User: The target is a galectin from Unionidae: MSRHKKPSVPFHKHLSLHGIDNIIIKGKVLHGGDRFNIWLQRGDGSDPEHVALVFDVRFSYGSDRNLIVCNDRKGGKWGSEERNANAFPFTYGEKFKMTIELHKDEYKIKVGEHHIKEFHHRMPVHDVDTLRVDGKVELEEVKIETILD

The starting design is a 72-residue minibinder: MAKKKTQEEKDHEFAVKQAVKVLNTILEKYRSGEMTLEQMVRNIRKYGKNLGPEYQPAFDEIADAFEAAAKQ

A model of the two together, with the target as the first chain:
């Protein structure tokens, strides 16, 4: 079995978050795709009962167009959707660098150097043990950086 | 020295640039027949609403212009 340097999608990676981490995702949006999403969850399943953050990028999904939707899930029940973001920073066929910064009270999400979304914690960060990436996206690199002073 | 942009200014310029890309995509789908005029107008207004009250009037004005031009 050979391993690619470029991760496949659906992608799963075990996380051990310390509250001072940046999650860096480099990828490319596939042409004509309906959506892709980033999950911070408990467990490695495709239908997790506990999700600290889903960051759902919707080019076309239901009635949604060019929209980012964030939510949590507890015991299989979705919380209140947050549909606001500073921009829709994804373009078909273009590469992107996304950073999820872990802060005391929230996740701060950047694309390139630009602040896109803040999502206040709804569940303890230590409950998160899996990063999942799914949908119409190609991954180039996924890494976790622990930020030390 | 040259005036240095704040992060807020950089983020605003980025948001405008991305909005133009979104509008161009909507227009291309209308011109190709993939999207009706009604769908185009609705999507332009929806994107403006998604960005918030700072941007919404500009997107509504653009949508109004397309709607008006089509009734010629």
């Amino acid at each position: 079995m050979s391993r690619h340097k470029k991760p496949s999608v659906p992608f799963h990676k075990h996380l051990s978050l310390h509250g001072i981490d940046n999650i860096i995702i480099k990828g490319k949006v596939l042409h004509g795709g309906d959506r892709f999403n980033i999950w911070l969850q408990r467990g490695d399943g495709s239908d997790p009962e506990h999700v600290a953050l889903v960051f759902d990028v919707r080019f076309s999904y239901g009635s949604d167009r060019n929209l980012i939707v964030c939510n949590d899930r507890k015991g299989g029940k979705w919380g209140s959707e947050e549909r606001n973001a500073n921009a829709f920073p994804f373009t078909y066929g273009e590469k992107f660098k996304m950073t999820i910064e872990l802060h005391k009270d929230e996740y701060k999400i950047k694309v390139g150097e630009h602040h896109i979304k803040e999502f206040h914690h709804r569940m303890p960060v230590h409950d998160v043990d899996t990063l999942r990436v799914d949908g119409k996206v190609e991954l180039e690199e996924v890494k976790i950086e622990t930020i030390l002073d | 020295m040259a005036k240095k942009k704040t992060q807020e200014e950089k983020d605003h310029e980025f948001a405008v640039k991305q909005a133009v890309k979104v509008l161009n995509t909507i227009l291309e789908k209308y011109r190709s027949g993939e999207m009706t005029l009604e769908q185009m107008v609705r999507n332009i207004r929806k994107y403006g609403k998604n960005l918030g009250p700072e941007y919404q009037p500009a997107f509504d004005e653009i949508a109004d212009a397309f709607e008006a031009a089509a009734k010629q």

What is the site like?

Expert: It spans strands and loops of the galectin, including a polar stretch from Ser63 to Asn66, nonpolar Leu67, Ala85, Ala87, Phe88 and Pro89, and the ionizable side chains of Arg83, Glu94, Glu113 and His114. All structures and binding outcomes here are computed predictions, not measurements. Each variant is compared with the baseline, the best design so far. Initially that is the starting design, which has no reliable placement on the target.

User: Does p.Ala15Phe gain or lose affinity compared with the baseline?

Expert: It loses predicted affinity. The replacement puts an aromatic ring where the binder's first helix has a methyl group. Neither version docks convincingly, so no contact explains the loss.

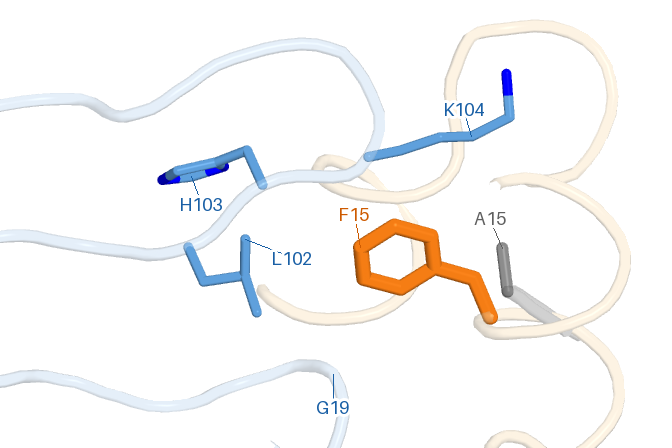
The p.Ala15Phe replacement, with the old side chain overlaid in gray, the new one in orange, and target Gly19, Leu102, His103 and Lys104 in blue. Dashes in these pictures mark polar contacts in a single prediction; the text goes by what most predictions agree on, which may be fewer bonds.

User: True or false: p.Phe14Tyr would favor binding.

Expert: False; it is predicted to disfavor binding. Tyrosine adds a polar hydroxyl to this first-helix ring, and the binder's placement stays uncertain.

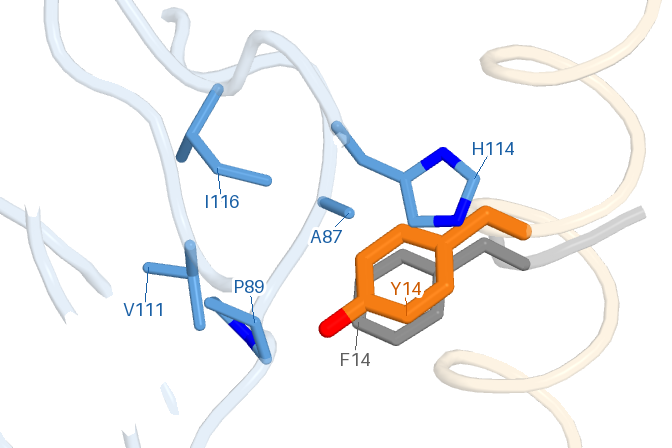
The p.Phe14Tyr replacement with target Ala87, Pro89 and His114.

User: Should p.Asn50Tyr be considered a downgrade?

Expert: Yes, a predicted downgrade. A small amide in the second helix becomes a bulky aromatic group, with no dependable contacts before or after.

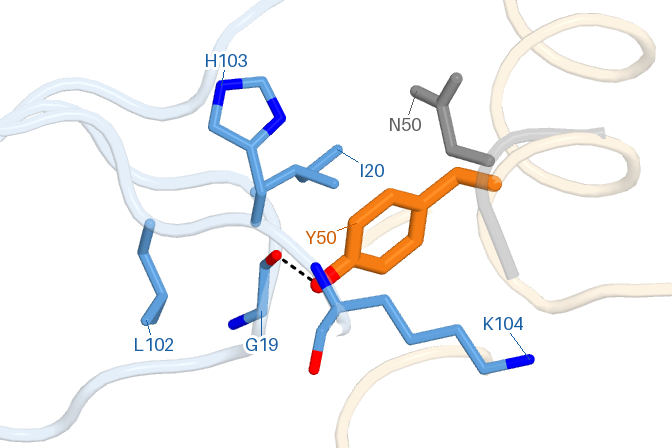
An overlay of p.Asn50Tyr near target Gly19, Ile20 and His103.

User: Will p.Lys21Ser let the binder engage the target more strongly?

Expert: No, less strongly, as modelled. The first helix gives up a long, positively charged side chain for a short neutral one without finding a clear binding position.

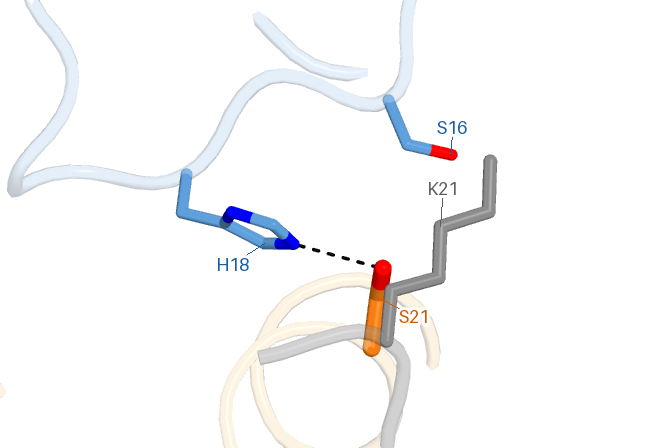
An overlay of p.Lys21Ser near target Ser16 and His18.

User: Does p.Gln18His make the binder stick better?

Expert: No, it makes predicted binding worse. An imidazole ring replaces a flexible amide in the first helix, but the docking is too uncertain to show why that hurts.

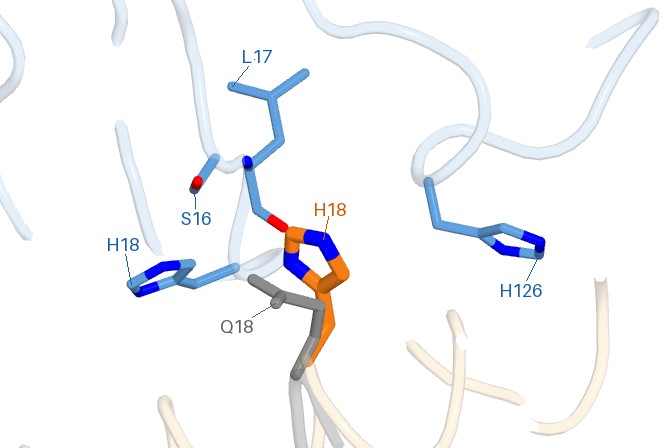
An overlay of p.Gln18His near target Ser16, Leu17, His18 and His126.

User: Explain whether p.Asp11Lys gains or loses affinity.

Expert: It loses computed affinity. This first-helix position switches from negative to positive, and neither charge yields a trustworthy complex.

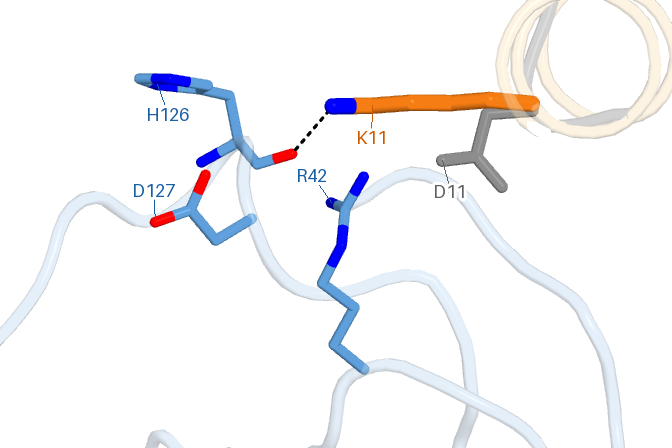
An overlay of p.Asp11Lys near target Arg42, His126 and Asp127.

User: True or false: p.Lys10Met would favor binding.

Expert: False; binding is expected to suffer. Methionine keeps a long side chain in the first helix while removing its charge. The interface remains undefined.

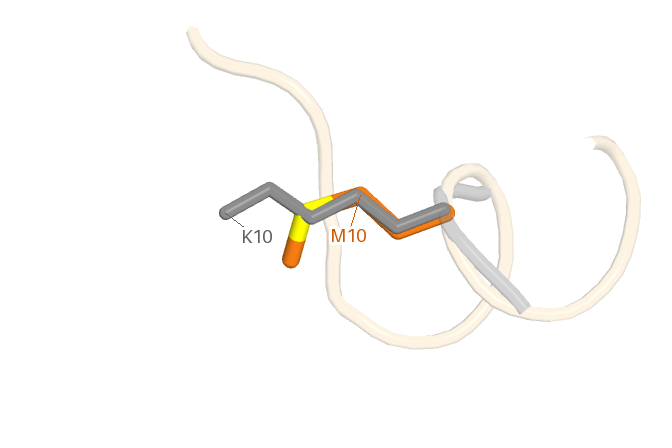
An overlay of p.Lys10Met, with no target residue near enough to draw.

User: Is p.Phe14Leu a downgrade from the baseline?

Expert: Yes, a downgrade in the predictions. Leucine keeps this first-helix position hydrophobic but drops the ring, and there are no reliable contacts to interpret.

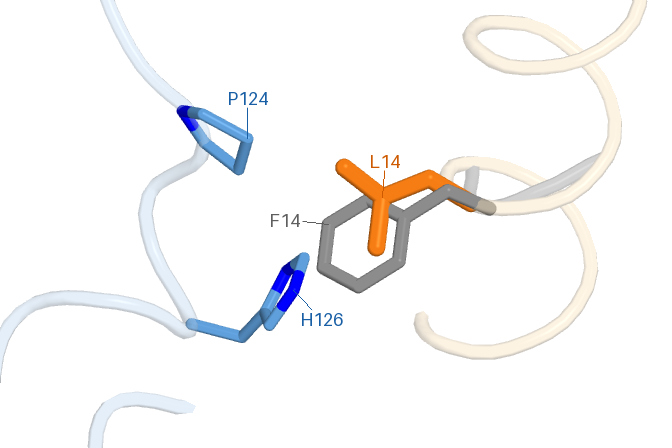
An overlay of p.Phe14Leu near target Pro124 and His126.

User: Will p.Gln18Asn give stronger engagement?

Expert: No, weaker engagement is predicted. The first-helix amide is retained on a side chain one carbon shorter. With neither design settled on the target, the cause is unclear.

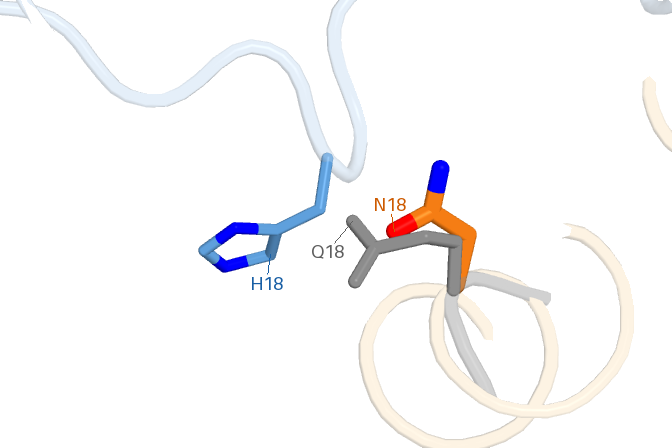
An overlay of p.Gln18Asn near target His18.

User: Does p.Ile26Leu help the binder stick?

Expert: Yes, it greatly improves predicted binding, and this variant becomes the baseline. The binder now has a credible placement, with Leu26 in its first helix just grazing target Arg65 and Asn66. Such light contact hardly explains the gain. Leucine generally suits helices better than beta-branched isoleucine, so it may help the binder adopt a shape that fits the site.

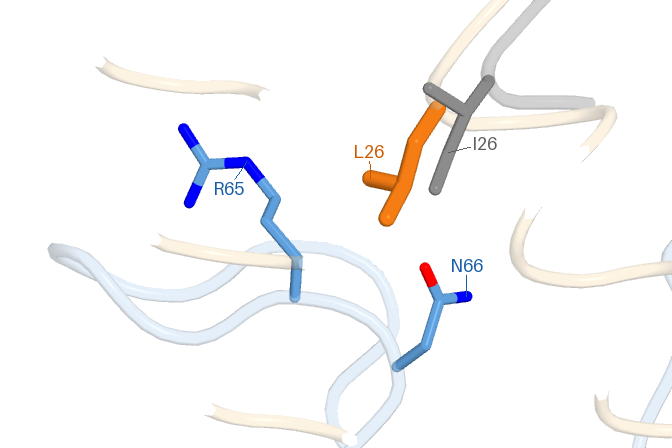
The p.Ile26Leu replacement with target Arg65 and Asn66.

User: Does p.Lys46Leu gain or lose affinity against that baseline?

Expert: It loses a great deal of predicted affinity. Lys46, in the binder's second helix, forms a salt bridge with target Asp64, hydrogen-bonds to the Ser63 backbone and rests against Leu67. Leucine merely brushes Ser63. This polar loop probably needs lysine's reach and charged tip.

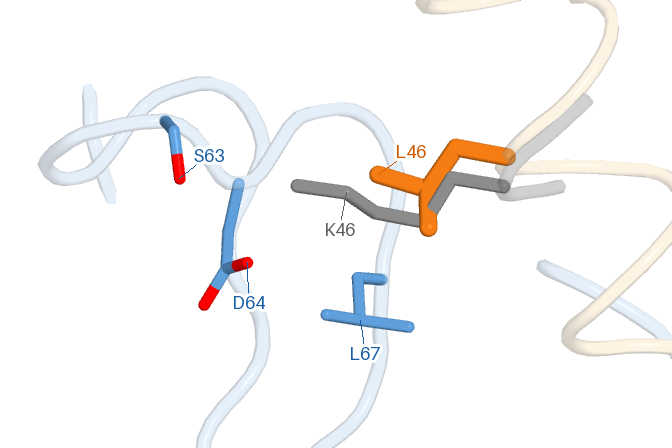
The p.Lys46Leu replacement with target Ser63, Asp64 and Leu67.

User: True or false: p.Asp11Asn + p.Tyr47Leu + p.Asn50Gln would favor binding.

Expert: False; the combination strongly disfavors modelled binding. In the baseline, the binder's first-helix Asp11 lies against target His114 and hydrogen-bonds to it. In the second helix, Tyr47 presses on target Phe88 and hydrogen-bonds to its backbone, while binder Asn50 meets target Leu67 and Arg83 and shares a backbone hydrogen bond with Ala85.

The variant removes a charge, removes a ring and lengthens an amide, and it no longer docks reliably. No single replacement can be assigned the blame.

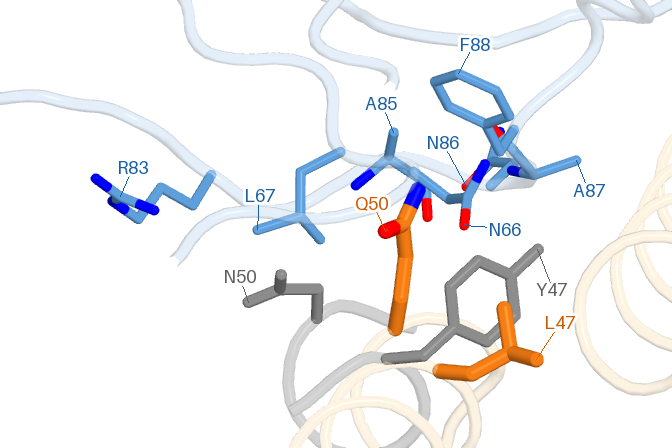
The p.Tyr47Leu + p.Asn50Gln replacements overlaid on the earlier complex, with target Leu67, Arg83, Ala85 and Phe88.

User: Should p.Asn50Ala count as a downgrade?

Expert: No, it is a predicted upgrade and is carried forward. Alanine gives up asparagine's contacts with target Leu67 and Arg83 but keeps the backbone-to-backbone hydrogen bond with Ala85. Elsewhere, binder Leu26 now rests against target Arg65. A small, helix-friendly residue may let the binder seat itself better.

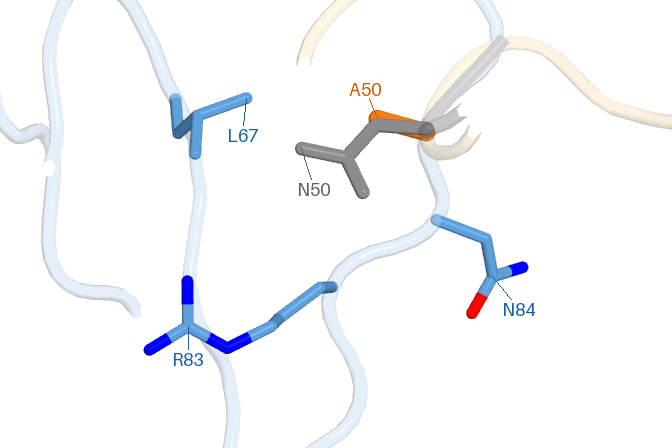
The p.Asn50Ala replacement with target Leu67, Arg83 and Asn84.

User: Will p.Ala50Val let the binder engage more strongly?

Expert: No, far less strongly in the predictions. Alanine's backbone bonds to target Ala85, whereas the valine variant has no dependable placement. Where the backbones come this close, a branched side chain may crowd the interface or strain the second helix.

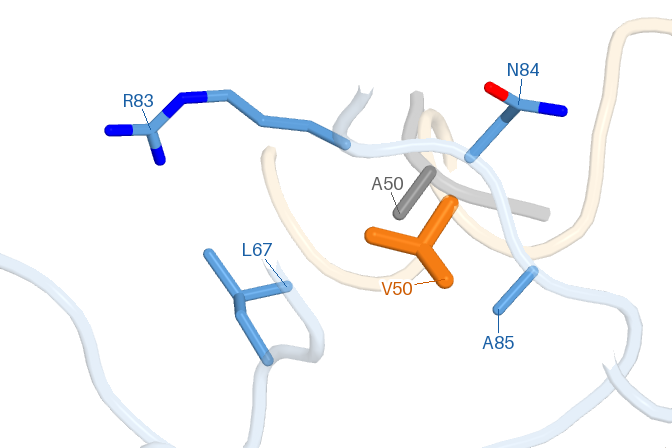
The p.Ala50Val replacement overlaid on the earlier complex, with target Leu67, Arg83, Asn84 and Ala85.

User: Does p.Tyr47Phe make the binder stick better?

Expert: No, it makes computed binding much worse. Binder Tyr47 lies against target Phe88 and hydrogen-bonds to its backbone, and removing just the hydroxyl leaves no convincing complex. That suggests a polar tip matters on this ring, though not necessarily through that particular bond.

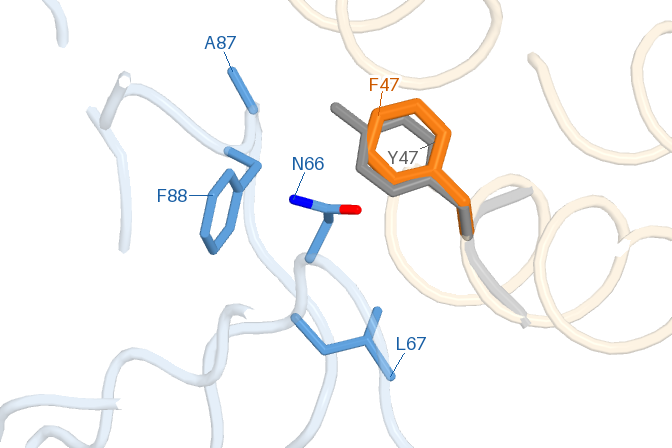
The p.Tyr47Phe replacement overlaid on the earlier complex, with target Asn66, Leu67, Ala87 and Phe88.

User: Explain whether p.Val22Ala + p.Thr25Ser + p.Phe59Met gains or loses affinity.

Expert: It gains predicted affinity, and all three replacements join the baseline. In the binder's first helix, Ala22 keeps valine's contact with target Asn66 but loses the one with Phe88, while Ser25 skims Asn66 as threonine does. Position 59, in the third helix, has no consistent target contact either way.

Binder Tyr47 now leans on target Asn66 and loses its hydrogen bond to the Phe88 backbone, so that bond is dispensable here. Smaller side chains may let the helices settle differently, but the replacements' individual effects cannot be separated.

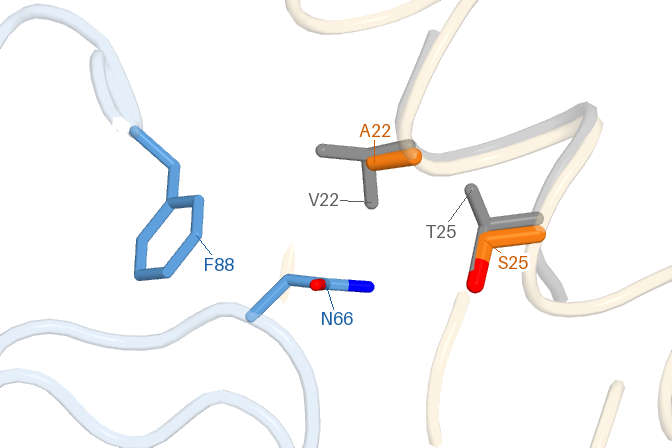
The p.Val22Ala + p.Thr25Ser replacements with target Asn66 and Phe88.

User: True or false: p.Asp11Gly + p.Asn43Phe + p.Leu51Gly would favor binding.

Expert: False; predicted binding falls sharply. In the baseline, binder Asp11 touches and hydrogen-bonds to target His114. In the second helix, Asn43 lies against target Arg65 and bonds to its backbone, and Leu51 lightly brushes target Ala85, Asn86 and Ala87. The variant cannot be placed with confidence. Lost hydrogen bonds, phenylalanine's bulk and two helix-loosening glycines could each contribute.

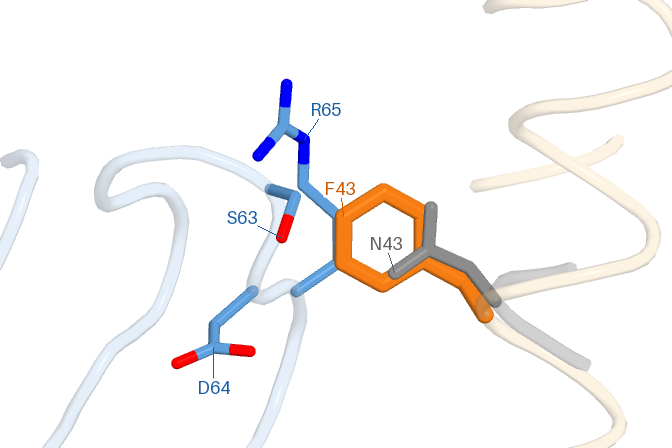
The p.Asn43Phe replacement overlaid on the earlier complex, with target Ser63, Asp64 and Arg65.

User: Which design comes out best overall?

Expert: The one carrying p.Val22Ala + p.Thr25Ser + p.Ile26Leu + p.Asn50Ala + p.Phe59Met. It has a confidently modelled interface and is predicted to bind far better than the start.

Its sequence is: MAKKKTQEEKDHEFAVKQAVKALNSLLEKYRSGEMTLEQMVRNIRKYGKALGPEYQPAMDEIADAFEAAAKQ

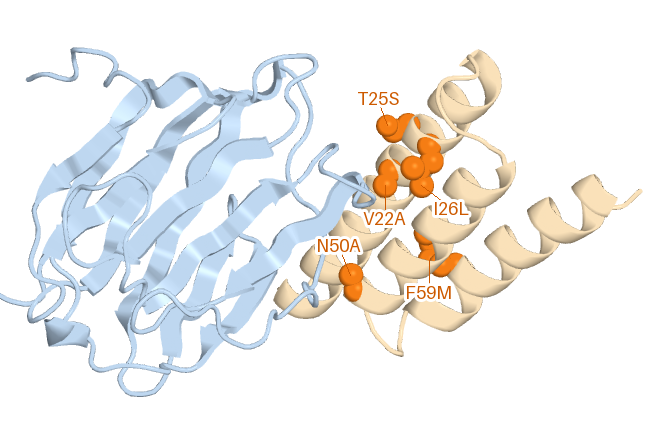
The whole final complex, with the target pale blue, the binder pale orange and side chains that differ from the start as orange spheres.

User: What does this target want from a binder?

Expert: The predictions favor two helices that combine polar anchors with aromatic packing. On the binder's second helix, they favor a long, positive Lys46 for target Ser63 and Asp64, a hydroxyl-bearing Tyr47 against target Asn66 and Phe88, and a small Ala50 where the backbone meets target Ala85. The amide of binder Asn43 adds a bond to the target's Arg65 backbone.

On the first helix, they favor leucine over isoleucine at 26, beside target Arg65. Small residues at 22 and 25 are supported only as a set with Met59. Binder Phe14 covers target Ala87, Pro89 and His114, and Gln18 bonds to the target's Phe88 backbone. Polar pairings extend the interface: binder Gln7 and Lys10 with target Glu113, binder Asp11 with target His114, and binder Lys21 with target Thr91 and Glu94. Replacements at 10, 14, 18 and 21 come only from designs without a reliable placement, so they say little about those contacts.

The predictions argue against leucine at 46, phenylalanine at 47 and valine at 50, and against combinations that strip several anchors at once. Extra hydrophobic bulk appears to be a poor substitute for well-placed polar groups and small side chains where the proteins come close.